Mutations in a minibinder designed against a Hint domain protein

The target was the Hedgehog/Intein (Hint) domain-containing protein from Rhodobacterales.

Target sequence: MTIHAKVTAANSTAGLDHGLAIGTPVLSSEGMMPVEYLHPGDRIITRQGARKLIAIELTVVQNARVVRIAHGVLGKDRPAEDMIVTPDQPILIRDWRAKAMTGAEVALIAAAYLVDGEYIRAEVVPELRLYSLRFEEDVVIYAGDLELFCTTAPVAA

Starting binder sequence: SKVEEVKELILGMKGSDYDKEGLVWIFRRVVVSVRNGEEVDLDKVAEQASNFDVDVDEFLDIVKIYLN

This is the structural model for those sequences.
Amino acid sequence: MTIHAKVTAANSTAGLDHGLAIGTPVLSSEGMMPVEYLHPGDRIITRQGARKLIAIELTVVQNARVVRIAHGVLGKDRPAEDMIVTPDQPILIRDWRAKAMTGAEVALIAAAYLVDGEYIRAEVVPELRLYSLRFEEDVVIYAGDLELFCTTAPVAA
Amino acid sequence: SKVEEVKELILGMKGSDYDKEGLVWIFRRVVVSVRNGEEVDLDKVAEQASNFDVDVDEFLDIVKIYLN
């Protein structure tokens, strides 16, 4: 924990659009790495190529609202294991869910809109350790073998 | 269960496996909305179903079985 830029405590995931739960594997130039092992300066593999991680912030959220995505529901081994995301996390969807929602074969869809009560479920967990990644530009990273959108926002002075 | 009965009716419709998986998913989201006490917008359901090569009127009739 001491190797990350900042630790913040919170009571909900509101305003944490892009956080990854502790243990989430992220594809870096060094291979798949649990998110908690990443440091500013690390090169993360994105759809646009390798990009430098500018900042990483840990937030601990009590009684967190999350979306659980079952193993393999979004494609073979996507995710490779059950995966927890925040409700506002946009995920690149490449199947009939995208077609149903938008008419397009591919779309970015926030996890909350993917909830189907069976394989993708809303739940509340007692505690969530959430790592927010910041890049110089908007990117799509590979986390749990899913394609997750990470937006950039100006760092407050 | 009522949910499983309706799913079986959807799977019995004419259409590809891909299209029927889309319809089942649309229905599952209707179920989530009902369980959350949310209003179900049947025009939106029809719009989403129309993205697939299926009989949308038949699908809506099946969904209404669950809503009634």

All structures and outcomes below were computed with a structure prediction model, and real binding may differ.

1. The N51S mutant scored far below the starting sequence. In binder helix 3, N51 had hydrogen-bonded to the backbone of target K99 and A100 and rested against K99. With serine, the model could not place the binder reliably. Serine is also polar, but may be too short to reach the same backbone groups.

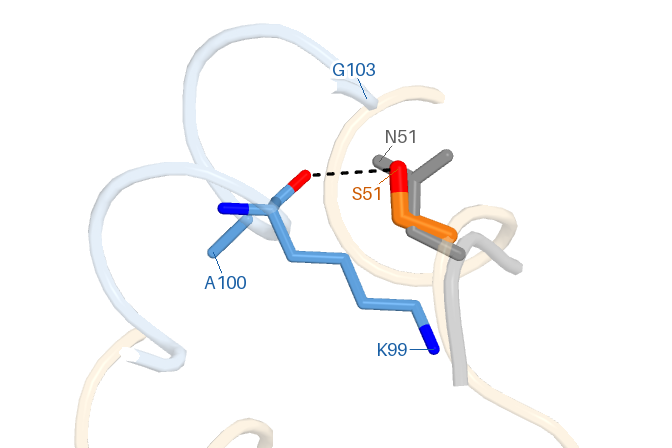
N51S beside target K99, A100 and G103, with the old side chain in gray, the new one in orange and target residues in blue. Dashes in these pictures mark polar contacts in a single prediction; the discussion ignores those that don't recur across predictions.

2. The double mutant E21Q/R35E, in binder helix 2, was superior by the score and became the parent sequence. E21 had lain against target W96, and Q21 kept that contact while adding a hydrogen bond to it. Position 35 had no consistent target contact before or after, and binder R28 lost its packing against target D116. A neutral amide may suit the tryptophan better than a carboxylate, although the two mutations were not separated here.

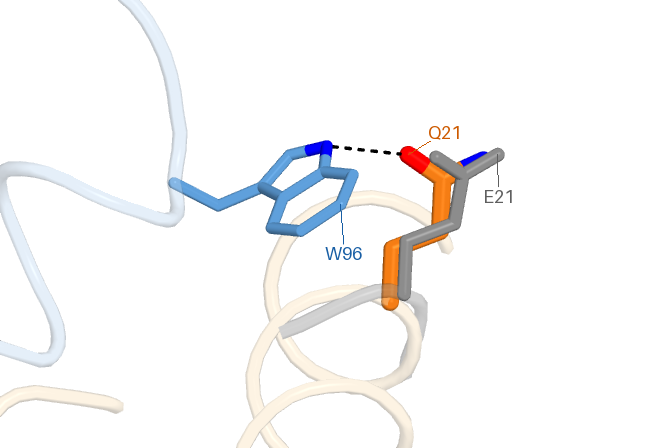
E21Q with target W96.

3. For I26P, the predicted effect was strongly negative. I26, in binder helix 2, had provided a nonpolar contact with target A100, and the mutant had no dependable binding mode. Proline lacks a backbone NH and probably distorted the helix that supplied most of the interface.

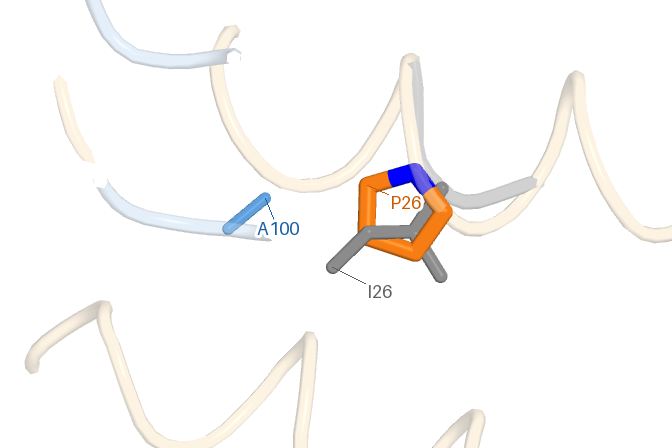
I26P near target A100, with the mutant overlaid on the earlier pose.

4. The N51S/F52H mutant was greatly inferior by the score. In the parent sequence, N51 bonded to the backbone of target K99 and A100 and touched K99 and G103, while the binder loop residue F52 lay against target W96, K99 and A100. The mutant's placement was uncertain. Histidine makes this ring more polar, but N51S alone had already caused a large drop, so the effect of F52H could not be judged.

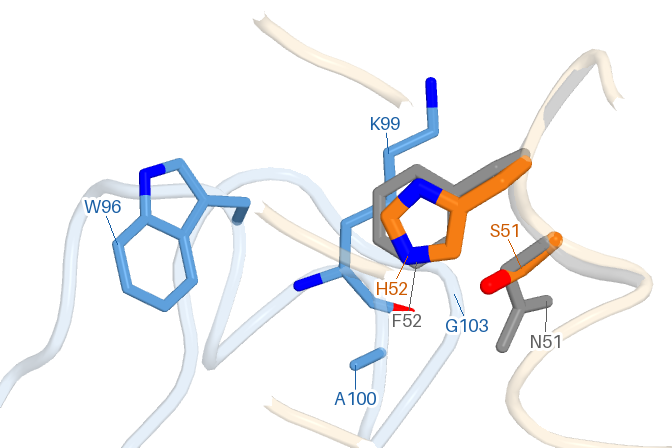
N51S and F52H near target W96, K99, A100 and G103, with the mutant overlaid on the earlier pose.

5. The K7H/Q21E mutant scored below the parent sequence. K7, in binder helix 1, had formed a salt bridge with target E118 in the starting design but only grazed it in the parent, and H7 made no lasting contact. E21 stayed against target W96 without the hydrogen bond. This was consistent with a preference for glutamine at 21, though replacing the lysine may also have contributed.

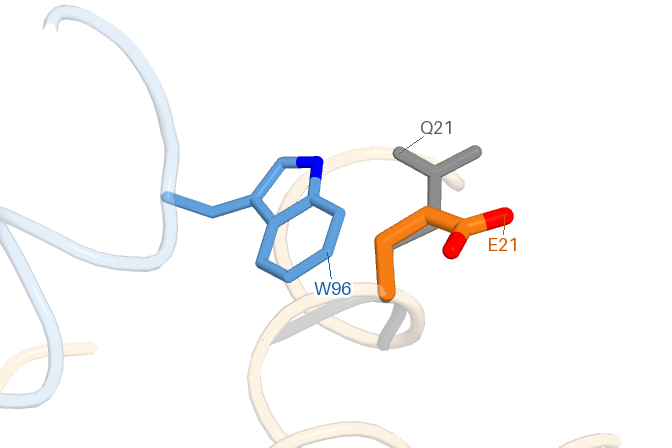
Q21E with target W96.

6. The predicted effect of W25F was positive, and this mutant became the parent sequence. W25, in binder helix 2, had contacted target W96, R97, A100, M101 and L114, and F25 kept all but W96. Binder Y18 gained a contact with target D95, while binder R28 regained its packing against target D116 and added a hydrogen bond to the backbone of G117. The smaller ring apparently still covered this largely nonpolar patch while letting its neighbours settle closer.

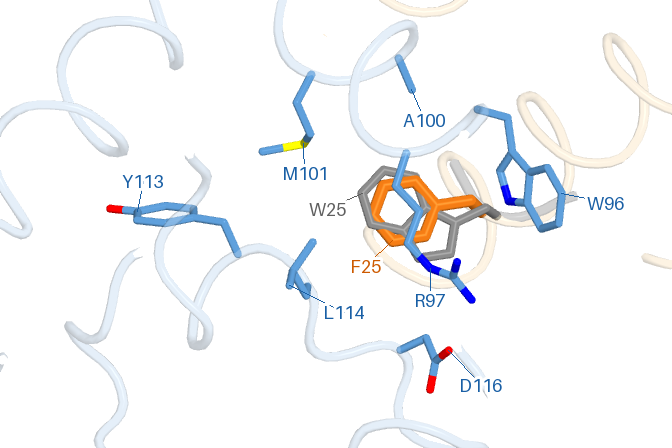
W25F among target W96, R97, A100, M101, Y113, L114 and D116.

7. The R28H/N51Q mutant scored far below the parent sequence. R28, in binder helix 2, had formed a salt bridge with target E118 and hydrogen bonds to the backbone of D116 and G117, and N51 had bonded to the backbone of target K99 and A100. No reliable arrangement emerged for the mutant. Histidine is shorter than arginine and mostly uncharged, while glutamine holds its amide farther out than asparagine. Either change could have disrupted the polar contacts.

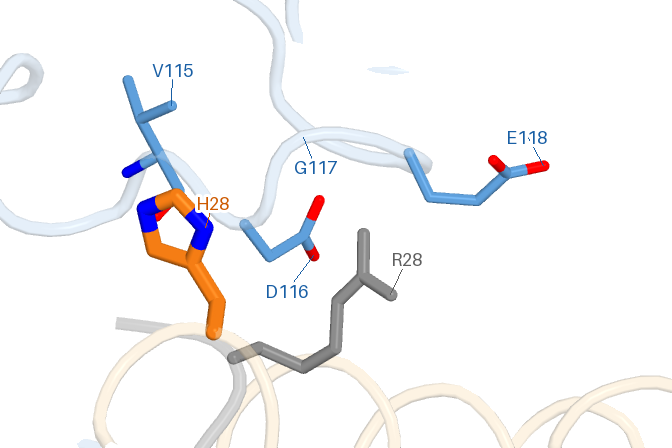
R28H with target V115, D116, G117 and E118.

8. G22I was greatly inferior by the score. G22, in binder helix 2, had made only marginal contact with target W96 and A100, and with isoleucine the binder's position became uncertain. The light contact probably reflected close approach of the helix, with too little room for a bulky, branched side chain.

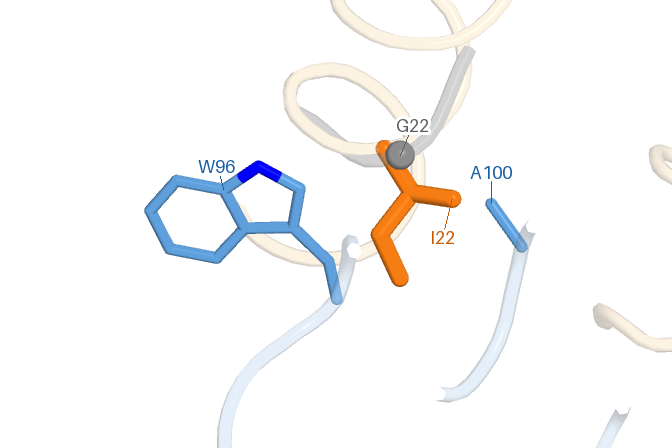
G22I near target W96 and A100, with the mutant overlaid on the earlier pose.

9. R29Y had a strongly negative predicted effect. In binder helix 2, R29 had hydrogen-bonded to the backbone of target A112, Y113 and V115 and leaned on Y113. The model could not dock the tyrosine mutant with confidence. A flexible arginine can donate hydrogen bonds to several carbonyls at once, which a rigid ring with a single hydroxyl is unlikely to reproduce.

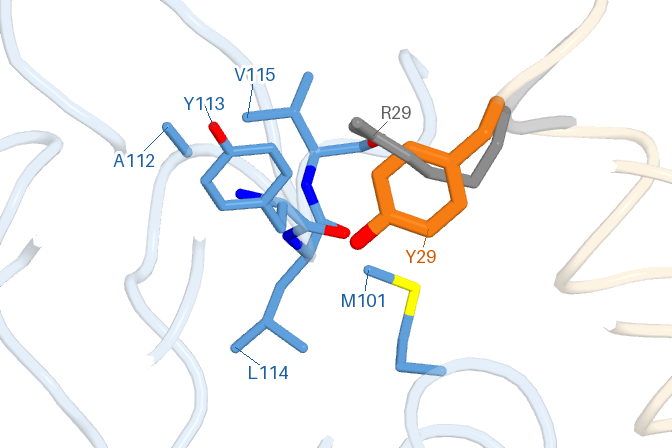
R29Y near target M101, A112, Y113, L114 and V115, with the mutant overlaid on the earlier pose.

10. The Q21E/R29D mutant scored far below the parent sequence. Q21 had rested on target W96, by now without its hydrogen bond, and R29 had engaged the backbone of target A112, Y113 and V115. The mutant had no well-defined placement. Aspartate is short and negative, a poor partner for backbone carbonyls. R29D was the likelier cause, since earlier designs with E21 had kept their pose, but it was not tested alone.

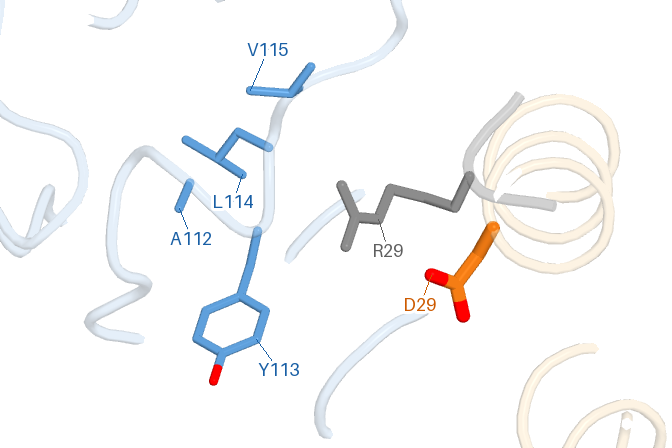
R29D with target A112, Y113, L114 and V115.

11. For N51E, the predicted effect was strongly negative. The binder asparagine had bonded to the backbone of target K99 and A100, and its replacement left no trustworthy model of the complex. Glutamate might seem a good partner for a nearby lysine, but it cannot ordinarily donate hydrogen bonds to carbonyls. Together with N51S, this suggested that the site needed both the reach and the amide of asparagine.

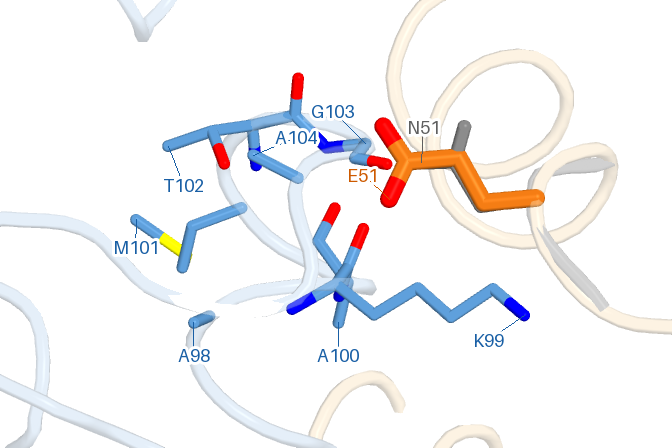
N51E beside target residues A98 to A104, with the mutant overlaid on the earlier pose.

12. The F52Y mutant was greatly inferior by the score. Like F52, Y52 in the binder loop lay against target W96, K99 and A100, and it added hydrogen bonds to the backbone of W96 and A100. These contacts did not explain the drop. Burying a hydroxyl may have cost more than the new bonds returned.

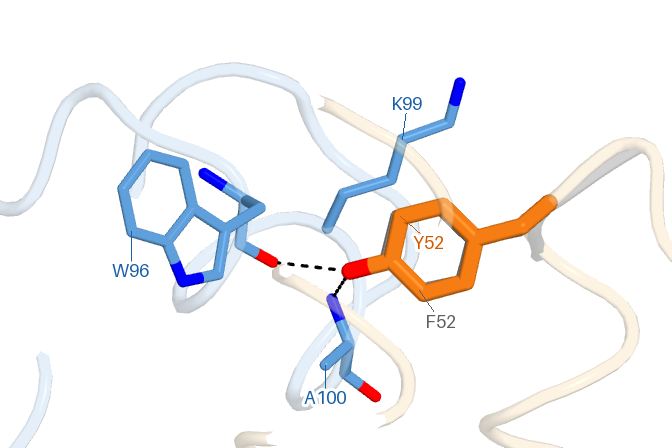
F52Y with target W96, K99 and A100.

13. The F25R/R28E mutant scored far below the parent sequence. F25 had covered target R97, A100, M101 and L114, and R28 had held the target loop from D116 to E118. The mutant could not be positioned reliably. Arginine at 25 would bring positive charge to a mostly nonpolar patch beside R97, and glutamate at 28 would face an acidic loop. Both were plausible causes.

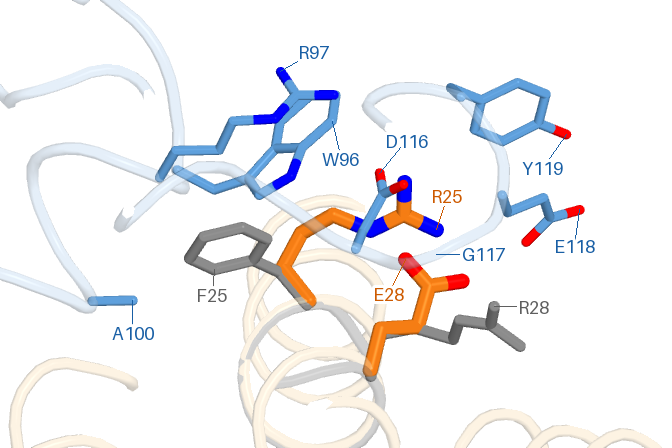
F25R and R28E near target W96, R97, A100 and D116 to Y119, with the mutant overlaid on the earlier pose.

14. The predicted effect of Y18F was strongly negative. Y18, in binder helix 2, had lain against target D95, W96 and K99 and hydrogen-bonded to E105. F18 made no consistent target contact, and the binder shifted. Binder R28 lost its bonds to the backbone of target D116 and G117, and binder E4 moved away from the like-charged target E118. Since only a hydroxyl was removed, the bond to E105 probably helped to fix the binder's orientation.

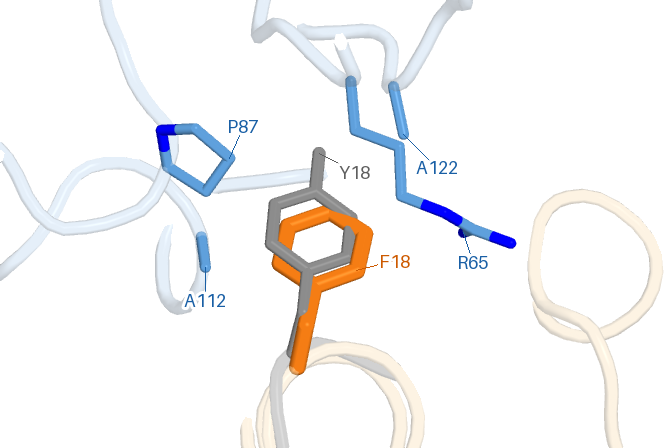
Y18F with target R65, P87, A112 and A122, with the old binder overlaid on the new pose.

15. F25R/R28M was greatly inferior by the score. It replaced both the binder ring covering target A100, M101 and L114 and the arginine bound to target D116, G117 and E118, and the predicted placement was unreliable. Methionine avoids the repulsion expected of glutamate but offers no salt bridge or comparable hydrogen bonds. Because F25R was again present, the cost could not be assigned to either position.

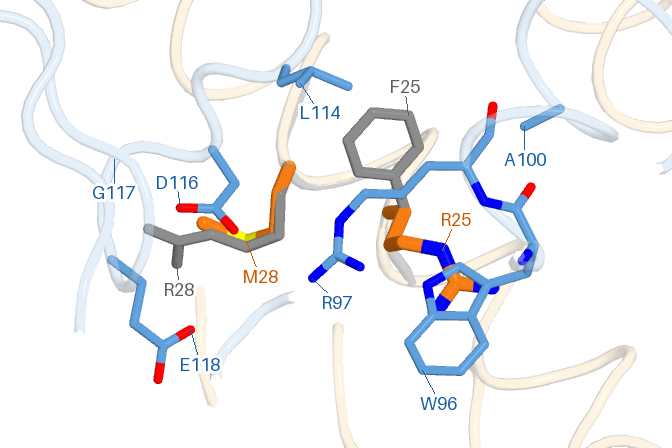
F25R and R28M near target W96, R97, A100, L114 and D116 to E118, with the mutant overlaid on the earlier pose.

16. The Q21V mutant scored far below the parent sequence. Binder Q21 had lain against target W96, whereas valine gave no convincing binding mode. Glutamine and glutamate had both supported this contact, so the site may need a longer side chain with a polar tip. Valine is also less favorable in a helix.

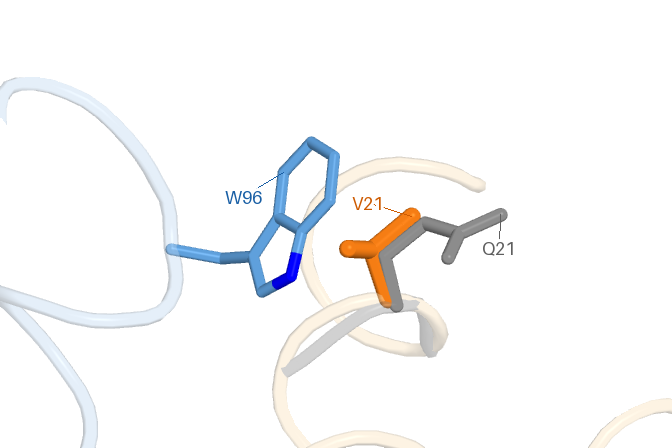
Q21V near target W96, with the mutant overlaid on the earlier pose.

17. The I26V/K44E mutant scored about level with the parent sequence and was not carried forward. V26 only brushed target A100, which I26 had contacted more fully, and position 44 in binder helix 3 made no persistent target contact either way. Binder F25 gained a contact with target W96. Binder R29 gained one with target M101 but lost its packing on Y113 and its backbone bonds to A112 and V115. These changes may have offset one another, and unlike proline, valine presumably left the helix intact.

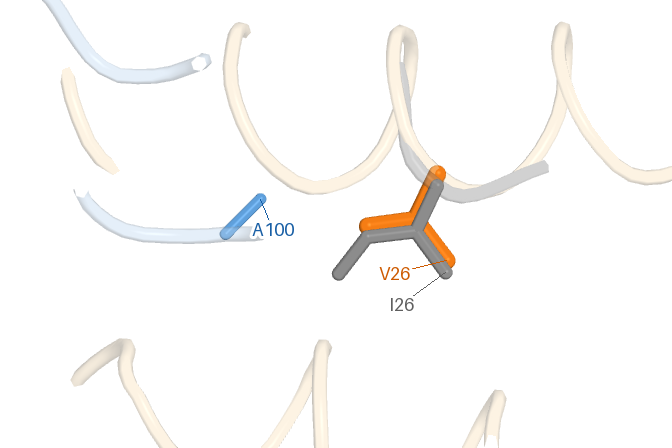
I26V with target A100.

The best design overall was mutant 6, which carried E21Q, W25F and R35E. It scored far above the starting sequence, and its interface was predicted with confidence.

Final binder sequence: SKVEEVKELILGMKGSDYDKQGLVFIFRRVVVSVENGEEVDLDKVAEQASNFDVDVDEFLDIVKIYLN

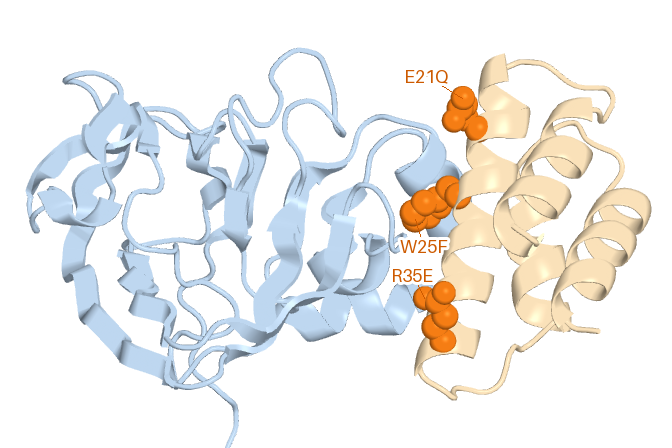
The final complex, with the target in pale blue, the binder in pale orange and side chains that differ from the start as orange spheres.

The predictions favored a binder that covered the target surface around W96, A100, M101 and L114 with nonpolar side chains. Phenylalanine was preferred to tryptophan at binder position 25 and to tyrosine at 52. Position 26 suited isoleucine and appeared to tolerate valine, while glycine at 22 probably left room for close approach. Glutamine was the best residue tried at 21, beside target W96, although its advantage over glutamate was never isolated. Binder V32 and Q48 added peripheral contacts but were not varied.

Around this patch, the predictions favored specific hydrogen-bond donors on the binder: Y18 for target E105, R29 for the backbone of A112, Y113 and V115, and N51 for the backbone of K99 and A100. Binder R28 matched the acidic target loop from D116 to E118, though it was only mutated alongside other positions. The changes to avoid were proline at 26, bulk at 22, valine at 21, a hydroxyl added at 52 or removed at 18, replacement of R29 or N51, and probably positive charge at 25 or its loss at 28.